Q: The target is a bacterial NIPSNAP domain-containing protein: MFYFVSFNPRERAKRDQIVEAYRRYARHFEKKIPQFKLVGFYSRSVLLGSRPHYLAIWEFSDYSNLDEWNKVFAKDKEGQKLAKALGDLATDWEAKVMSNLI

The starting antibody Fv is: VH: EVQLVESGGGLIQPGGSLRLSCAASGLTFNNFGLSWVRQAPGKGLEWVSVLYLTGTTYYAGSVKGRFTISRDNSKNTLYLQMNSLRAEDTAVYYCARNNMGGTMDVWGQGTTVTVSS VL: DIQMTQSPSSLSASVGDRVTITCRASQSDDDIVNWYQQKPGKAPKLLIYADELLESGVPSRFSGSGSGTDFTLTISSLQPEDFATYYCQQYDDSDLWTFGPGTKVDIK

In silico complex, binder last:
């Protein structure tokens, strides 16, 4: 199963800031919640769309991993600081859970 | 942007039943979770129940066995079925979005439930 | 059974005053405290989460601090729009949210 999260940069946010903030966030959460693996972090191609600007894809096994992630995050002060750093750079957050069909 | 609108409040006698609704707009209903929080007249906030993205539910001890939280994803609507109502269930009932890990970052304006003879 | 306390239960202060509200949480060292503002007749609004992180759009005069079981919300220079009741809140391992009893702030 996959967790898709997308967002746009805030007006003053630079790409390098967003990439570094997401890298720190992702490294932290892969250590805290090893059931979640970052498949990749992507930016929009000019040839393939206008929104969203950034997309992250996480792989996990089943819905219980999402509940565990919420419980772990609720007690993870450092993780919440890393998430706020992203939130200061990004807007228009959307998330989807998707299943493999093939 | 993100809006939550509660409805279904009213006057009911003790032992009665009532179903509250929370219409969500501007968000994906399944992202994190939705909670019901109530506030009795002149009193503080009391968490009632949560429905997580996964379908998992939890209840405060004071309502467990009497209240049932559910959703209809096709209508982006959360429900609270309240049975065996008591005078102490009299409150304004708020719907709130649970953002990451237990923060309630979006709230509705509330619907009033009065349980009285 | 998790209980929170808040101190004071109410206070009156002048515009420009520094206001401090204290919350005592459960005995768990791992707990995080969030802070909400509620104006009369309105729904609560998230101010601070994870003890000290400011929610987007909240003025910088609001700050949070604390650790262990003792947590503080500070308003560095009270404004007329800060007339409200303030609630602390924690989330425990049993998936229960507990709110403090509230602190009412009146403007003199």
């Amino acid at each position: 199963m996959f967790y898709f999260v997308s967002f746009n940069p805030r007006e003053r946010a630079k790409r390098d800031q967003i990439v570094e903030a997401y890298r720190r966030y992702a490294r932290h959460f892969e250590k805290k919640i090893p059931q979640f693996k970052l498949v990749g972090f992507y930016s929009r191609s000019v040839l393939l769309g206008s929104r969203p600007h950034y997309l992250a894809i996480w792989e996990f096994s089943d819905y219980s991993n999402l509940d565990e992630w919420n419980k772990v995050f609720a007690k993870d002060k450092e993780g919440q600081k890393l998430a706020k750093a992203l939130g200061d750079l990004a807007t228009d957050w959307e998330a989807k859970v998707m299943s493999n069909l093939i | 942007e993100v809006q939550l609108v509660e409805s279904g409040g009213g006057l009911i006698q003790p032992g009665g039943s009532l179903r509250l609704s929370c219409a969500a707009s501007g968000l994906t209903f399944n992202n994190f979770g939705l909670s019901w929080v109530r506030q009795a007249p002149g009193k503080g906030l009391e968490w009632v129940s949560v429905l997580y993205l996964t379908g998992t539910t939890y209840y405060a001890g004071s309502v467990k066995g009497r209240f049932t939280i559910s959703r209809d994803n096709s209508k982006n609507t959360l429900y609270l079925q309240m049975n065996s109502l008591r005078a102490e269930d009299t409150a304004v009932y708020y719907c709130a979005r649970n953002n990451m890990g237990g923060t309630m970052d979006v709230w509705g304006q509330g619907t009033t439930v009065t349980v009285s003879s | 059974d998790i209980q929170m306390t808040q101190s004071p239960s109410s206070l009156s202060a002048s515009v420009g005053d520094r206001v401090t509200i204290t919350c005592r949480a459960s005995q768990s060292d791992d707990d995080i405290v969030n802070w909400y503002q509620q104006k009369p007749g309105k729904a609560p609004k998230l101010l601070i989460y994870a003890d000290e992180l400011l929610e987007s759009g909240v003025p910088s005069r609001f700050s949070g601090s604390g650790s262990g079981t003792d947590f503080t919300l500070t308003i560095s220079s009270l404004q007329p729009e800060d007339f409200a009741t303030y609630y602390c809140q924690q989330y425990d391992d049993s998936d229960l949210w507990t709110f403090g009893p509230g602190t009412k702030v009146d403007i003199k």

A: All structures and effects on binding here are a model's predictions, not measurements.

Q: Numbering the heavy chain (HC) and light chain (LC) each sequentially, what does HC Y58T/LC L53E do?

A: It is predicted to be severely damaging, so the starting design remains the incumbent. HC Y58 hydrogen-bonds to target K71, while LC L53 in CDR-L2 lies against target Q80, K81 and K84. The variant cannot be placed reliably, and either substitution could be responsible.

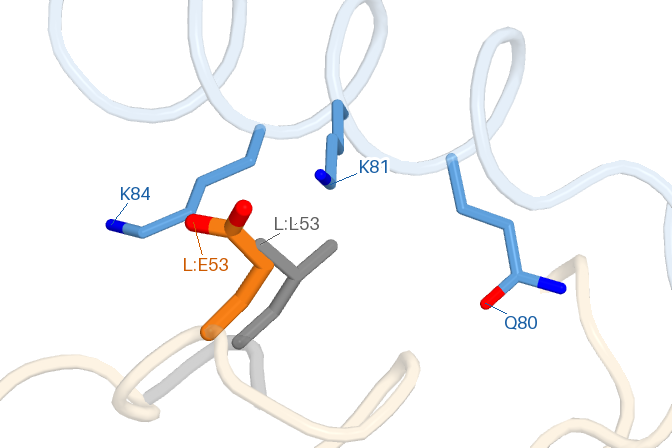
LC L53E near target Q80, K81 and K84, with the old side chain gray, the new one orange and target residues blue. Only one of the repeated predictions is pictured each time, with dashes for its possible hydrogen bonds; only those that persist from model to model count as bonds in the text.

Q: What about HC T28A/LC I32A/LC D51N?

A: Predicted binding is greatly reduced, with no dependable pose. HC T28 has no consistent contact, but LC I32 rests against target K75 and K77, and LC D51 forms a salt bridge with that K77. Losing both bulk and charge around one lysine is a plausible cause.

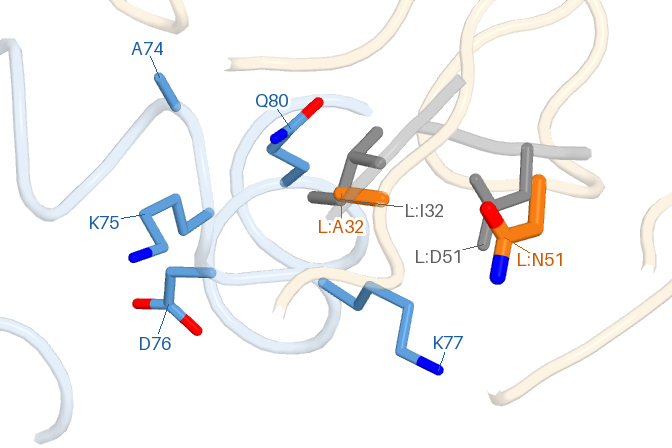
LC I32A/D51N around target K75, K77 and Q80.

Q: And LC L53Q alone?

A: It underperforms badly in silico, and its placement is uncertain. Leucine presumably suits the hydrocarbon stems of target Q80, K81 and K84 better than a polar amide does. This suggests LC L53E could have sufficed to spoil the first variant.

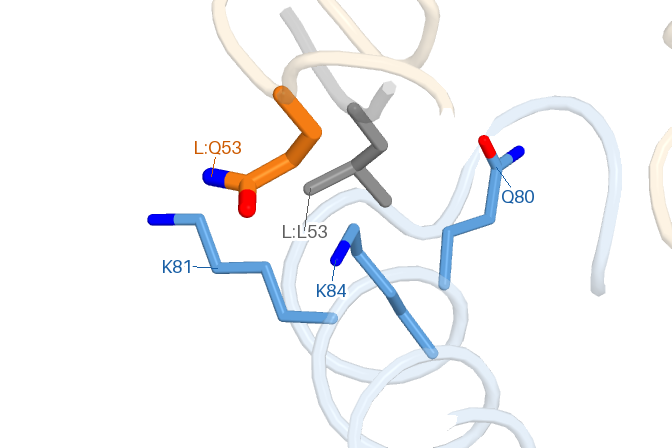
LC L53Q beside target Q80, K81 and K84.

Q: How does LC E52D fare?

A: It is predicted to be tolerated, without displacing the incumbent. The glutamate forms salt bridges with target K77 and K81, whereas the shorter aspartate holds no lasting contact. Elsewhere, HC F29 meets target A95. Those bridges seem dispensable, perhaps because water competes for exposed charges.

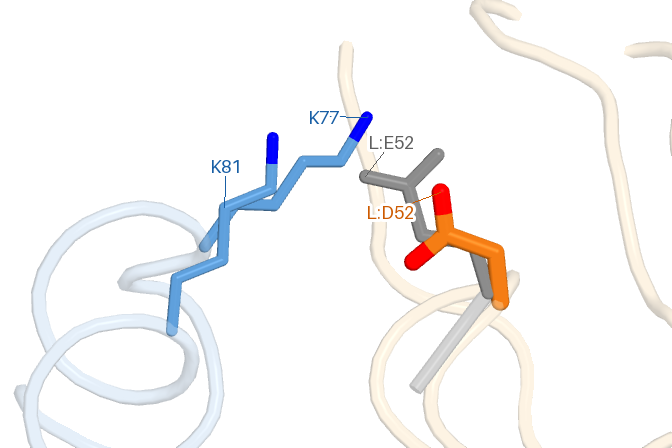
LC E52D with target K77 and K81.

Q: What happens with LC I32N/Y49R/Y91F?

A: Predicted binding is reduced. In CDR-L1, LC N32 keeps touching target K77 and hydrogen-bonds to the target A74 backbone, but gives up K75. Framework residue LC R49 trades the tyrosine's contact with target K84 for a hydrogen bond to Q80, and LC F91 still meets target A74. The new hydrogen bonds may not repay the lost packing.

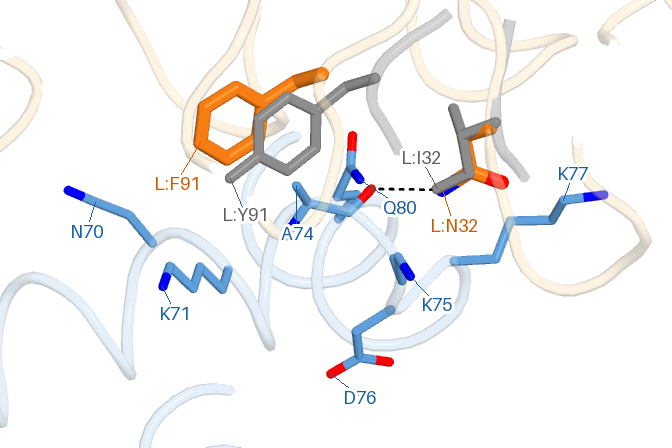
LC I32N/Y91F near target A74, K75 and K77.

Q: What of LC D51W/L54F?

A: The pair is predicted to be highly damaging and yields no trustworthy pose. LC L54 only grazes target K84, while tryptophan at LC 51 removes the salt bridge to target K77 and adds considerable bulk. That makes LC D51W the likelier culprit, though it is not isolated.

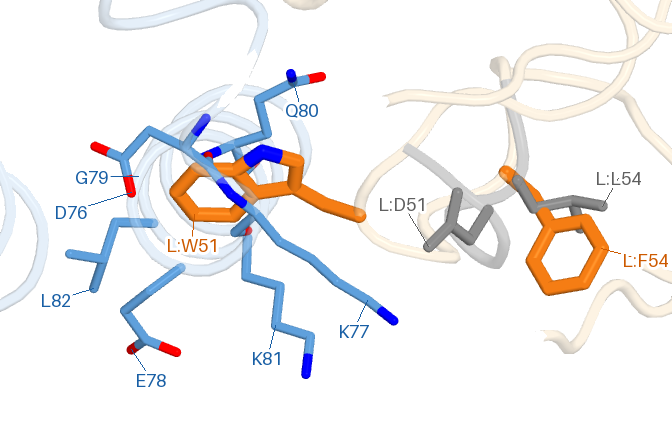
LC D51W/L54F laid onto the earlier pose, near target K77, Q80 and K81.

Q: What does LC I32L do?

A: It outperforms the starting design in silico and becomes the incumbent. Leucine lies against target K75 and K77, as isoleucine does. The HC G101 backbone gains a hydrogen bond to target N70, while LC E52 loses its packing against target K77. Branching farther from the backbone may let the Fv settle more comfortably.

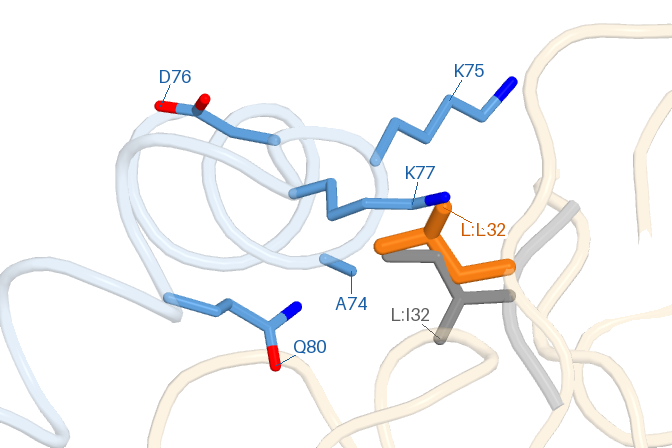
LC I32L beside target K75 and K77.

Q: On that background, how about HC Y52W/L53I/G102L?

A: Predicted binding is essentially unchanged, and the incumbent stays. In CDR-H2, HC Y52 skims target D67 and N70, whereas tryptophan presses against D67; neither residue at HC 53 engages steadily. In CDR-H3, HC L102 reaches target N70 and A74, where glycine only brushes N70. Losing the HC G101 hydrogen bond may offset these gains.

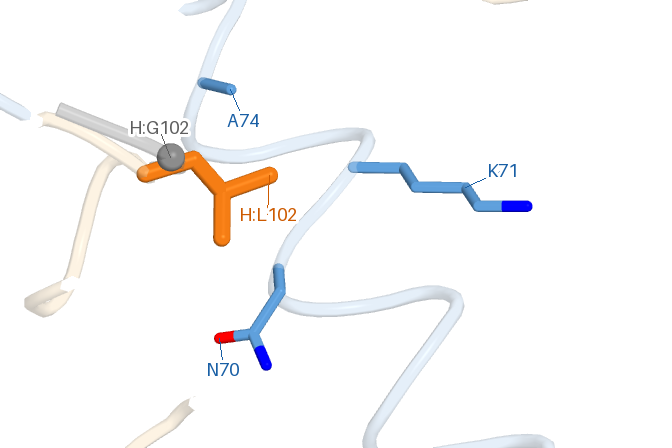
HC G102L with target N70, K71 and A74.

Q: And HC T56R/LC D31Y?

A: This is predicted to be tolerated, but is not carried forward. HC R56 replaces a hydrogen bond to target D67 with a salt bridge and packing. LC Y31 exchanges a salt bridge to target K75 for contact with A74 and K75. LC L32 also gains target A74, including a backbone hydrogen bond. These may be roughly even trades.

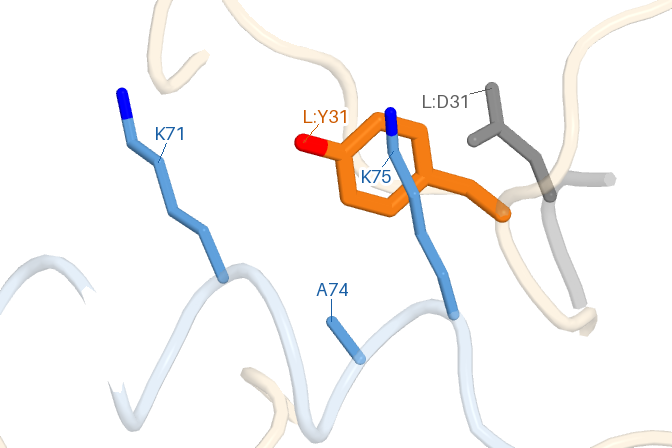
LC D31Y near target K71, A74 and K75.

Q: What comes of LC D29I?

A: It underperforms the incumbent in silico. Neither side chain contacts the target consistently, yet the pose shifts. HC N31 picks up target L66 and W69, while HC F29 loses target W93 and E94, and HC M100 loses target W69. Local contacts do not explain this; an effect on the shape of CDR-L1 is possible.

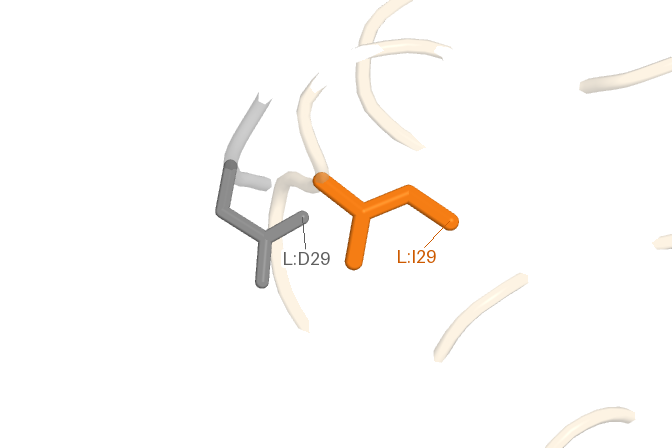
LC D29I, with the old binder laid onto the new pose and no target residue close enough to draw.

Q: How does HC F32H/LC E52Y/LC L54K compare?

A: Predicted binding is sharply reduced, and no reliable complex emerges. HC F32 in CDR-H1 sits against target W69 and N70, where histidine would be more polar. The LC substitutions remove an acid and add a base near target K77, K81 and K84. Repulsion may contribute, since losing the LC E52 bridges alone is tolerated.

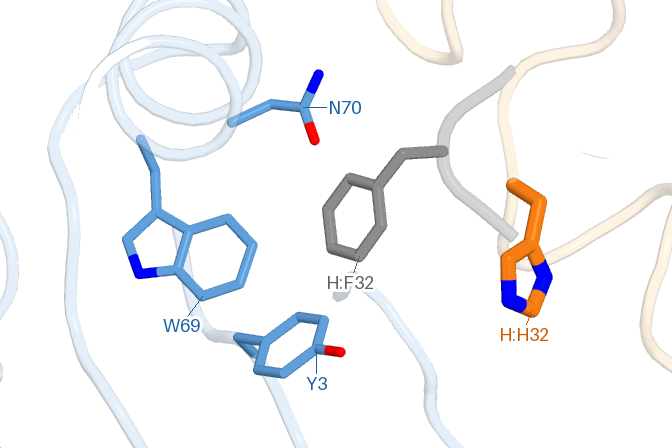
HC F32H laid onto the earlier pose, near target W69 and N70.

Q: What about LC L32F/Y91R?

A: It is predicted to be strongly damaging. LC F32 spreads beyond target K75 and K77 to A74, D76 and Q80, but LC R91 in CDR-L3 only skirts target N70, K71 and A74, losing the tyrosine's firm contact with A74. The HC F29 contacts and HC G101 hydrogen bond disappear too. Crowding, or a positive charge among lysines, could explain it.

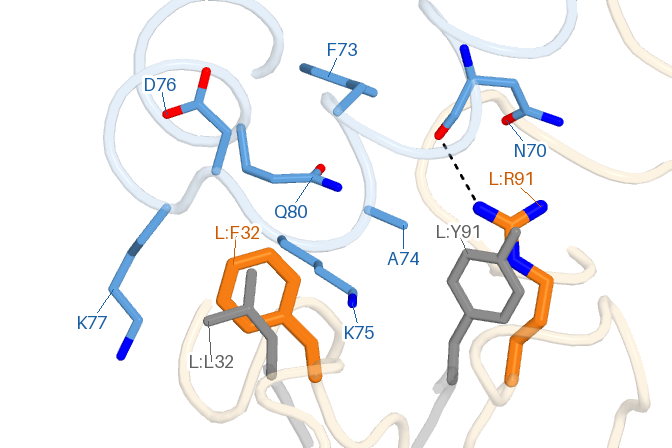
LC L32F/Y91R around target N70, A74, K75 and K77.

Q: And HC M100Y?

A: This variant underperforms in silico. Methionine in CDR-H3 nestles against target W69 and F73; tyrosine keeps F73 and reaches A83 but loses W69. The HC F29 contacts and HC G101 hydrogen bond again vanish, suggesting that the rigid ring keeps the heavy chain from seating closely.

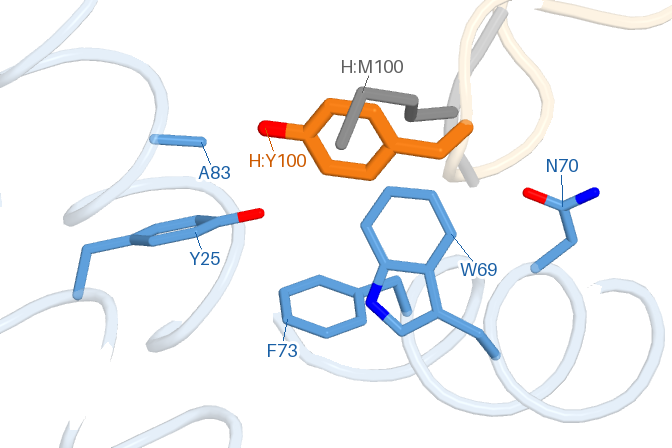
HC M100Y among target W69, F73 and A83.

Q: What does LC L32I/L53F do?

A: Predicted binding is greatly reduced, with the pose left unresolved. Restoring isoleucine beside target K75 and K77 makes this simply the starting design plus LC L53F. Since the start has a defined pose, phenylalanine is implicated: the surface of target Q80, K81 and K84 apparently needs leucine's shape as well as its hydrophobicity.

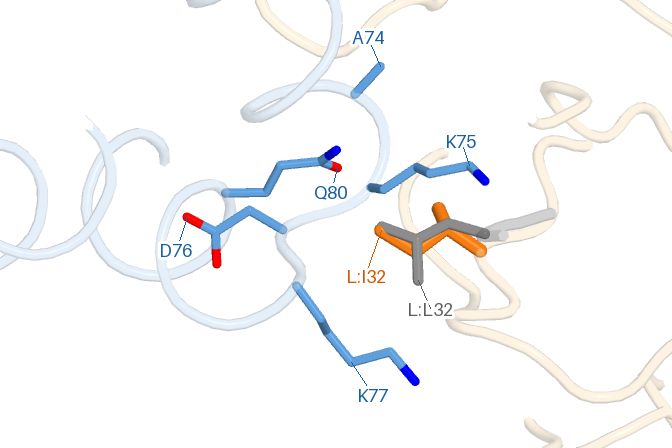
LC L32I beside target K75 and K77.

Q: How about HC L53I/M100A/G102L?

A: It is predicted to be advantageous and becomes the incumbent. HC A100 retains target W69 and F73 and adds a backbone hydrogen bond to N70. HC L102 covers target N70, K71 and A74, and HC I53 now reaches target L66. HC Y52 settles against target D67 and K71, although HC F29 and F32 lose contacts.

HC L53I/G102L is neutral alongside HC Y52W, so the difference lies in alanine at HC 100, keeping HC Y52, or both. A smaller side chain may let CDR-H3 approach more closely.

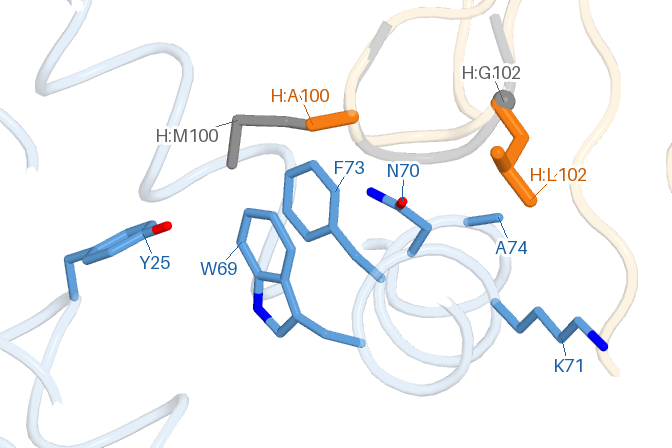
HC M100A/G102L near target W69, N70, K71, F73 and A74.

Q: What happens with HC N31L/T103Q?

A: Predicted binding is improved, making this the new incumbent. HC L31 swaps asparagine's hydrogen bond to the target A95 backbone for nonpolar contact with that residue. HC Q103 hydrogen-bonds to target Q80, which the shorter threonine does not engage. The HC I53 and T54 backbones gain hydrogen bonds to target D67, while HC T56 loses its own. Either substitution, or both, could supply the gain.

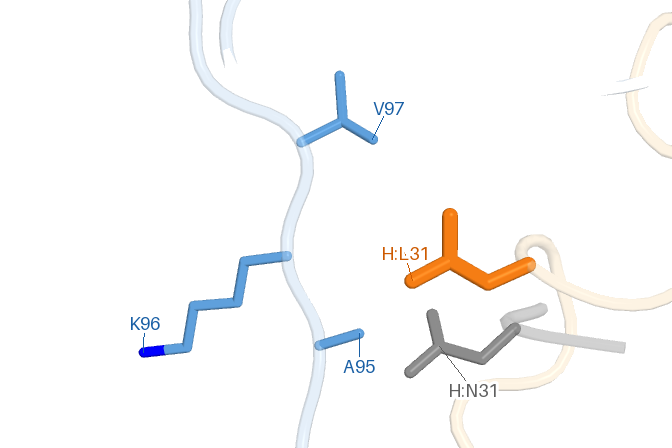
HC N31L beside target A95, K96 and V97.

Q: Which design is best overall?

A: This last one, combining HC N31L/L53I/M100A/G102L/T103Q with LC I32L. It far outperforms the start in silico and has a confidently modelled interface.

Its sequence is: VH: EVQLVESGGGLIQPGGSLRLSCAASGLTFNLFGLSWVRQAPGKGLEWVSVLYITGTTYYAGSVKGRFTISRDNSKNTLYLQMNSLRAEDTAVYYCARNNAGLQMDVWGQGTTVTVSS VL: DIQMTQSPSSLSASVGDRVTITCRASQSDDDLVNWYQQKPGKAPKLLIYADELLESGVPSRFSGSGSGTDFTLTISSLQPEDFATYYCQQYDDSDLWTFGPGTKVDIK

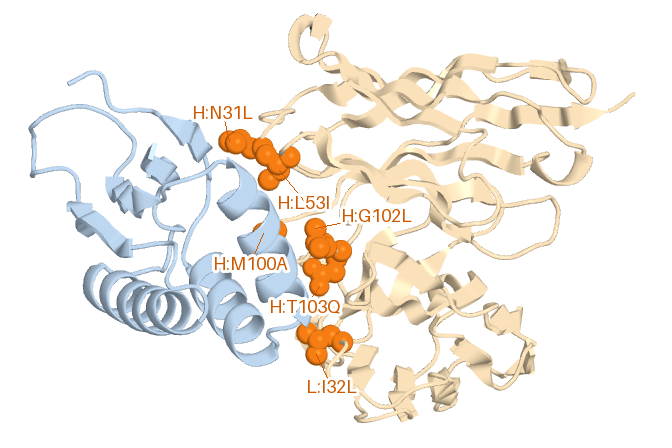
The whole final complex, with the target pale blue, the binder pale orange and side chains that differ from the start as orange spheres.

Q: What does this target want from a binder?

A: Along the lysine-rich helical surface, the predictions favor well-fitted aliphatic side chains bordered by acids. The clearest preferences are leucine at LC 32, against target K75 and K77, and at LC 53, against target Q80, K81 and K84. LC D51, D93 and D95 pair with target K77, K75 and K71, respectively, though their individual worth is untested. LC Y91 covers target A74, and the LC E52 bridges appear optional.

On the heavy chain, the favored combination puts small HC A100 against target W69 and F73, HC L102 over target N70, K71 and A74, and polar HC Q103 at target Q80. HC Y52, I53 and T54 surround target D67, and HC L31 meets target A95.

The predictions argue against glutamine or phenylalanine at LC 53, tyrosine at HC 100 and isoleucine at LC 29. Less certainly, since the evidence comes from combined substitutions, they discourage removing LC D51, straying far from leucine at LC 32, or adding positive charge near the target's lysines.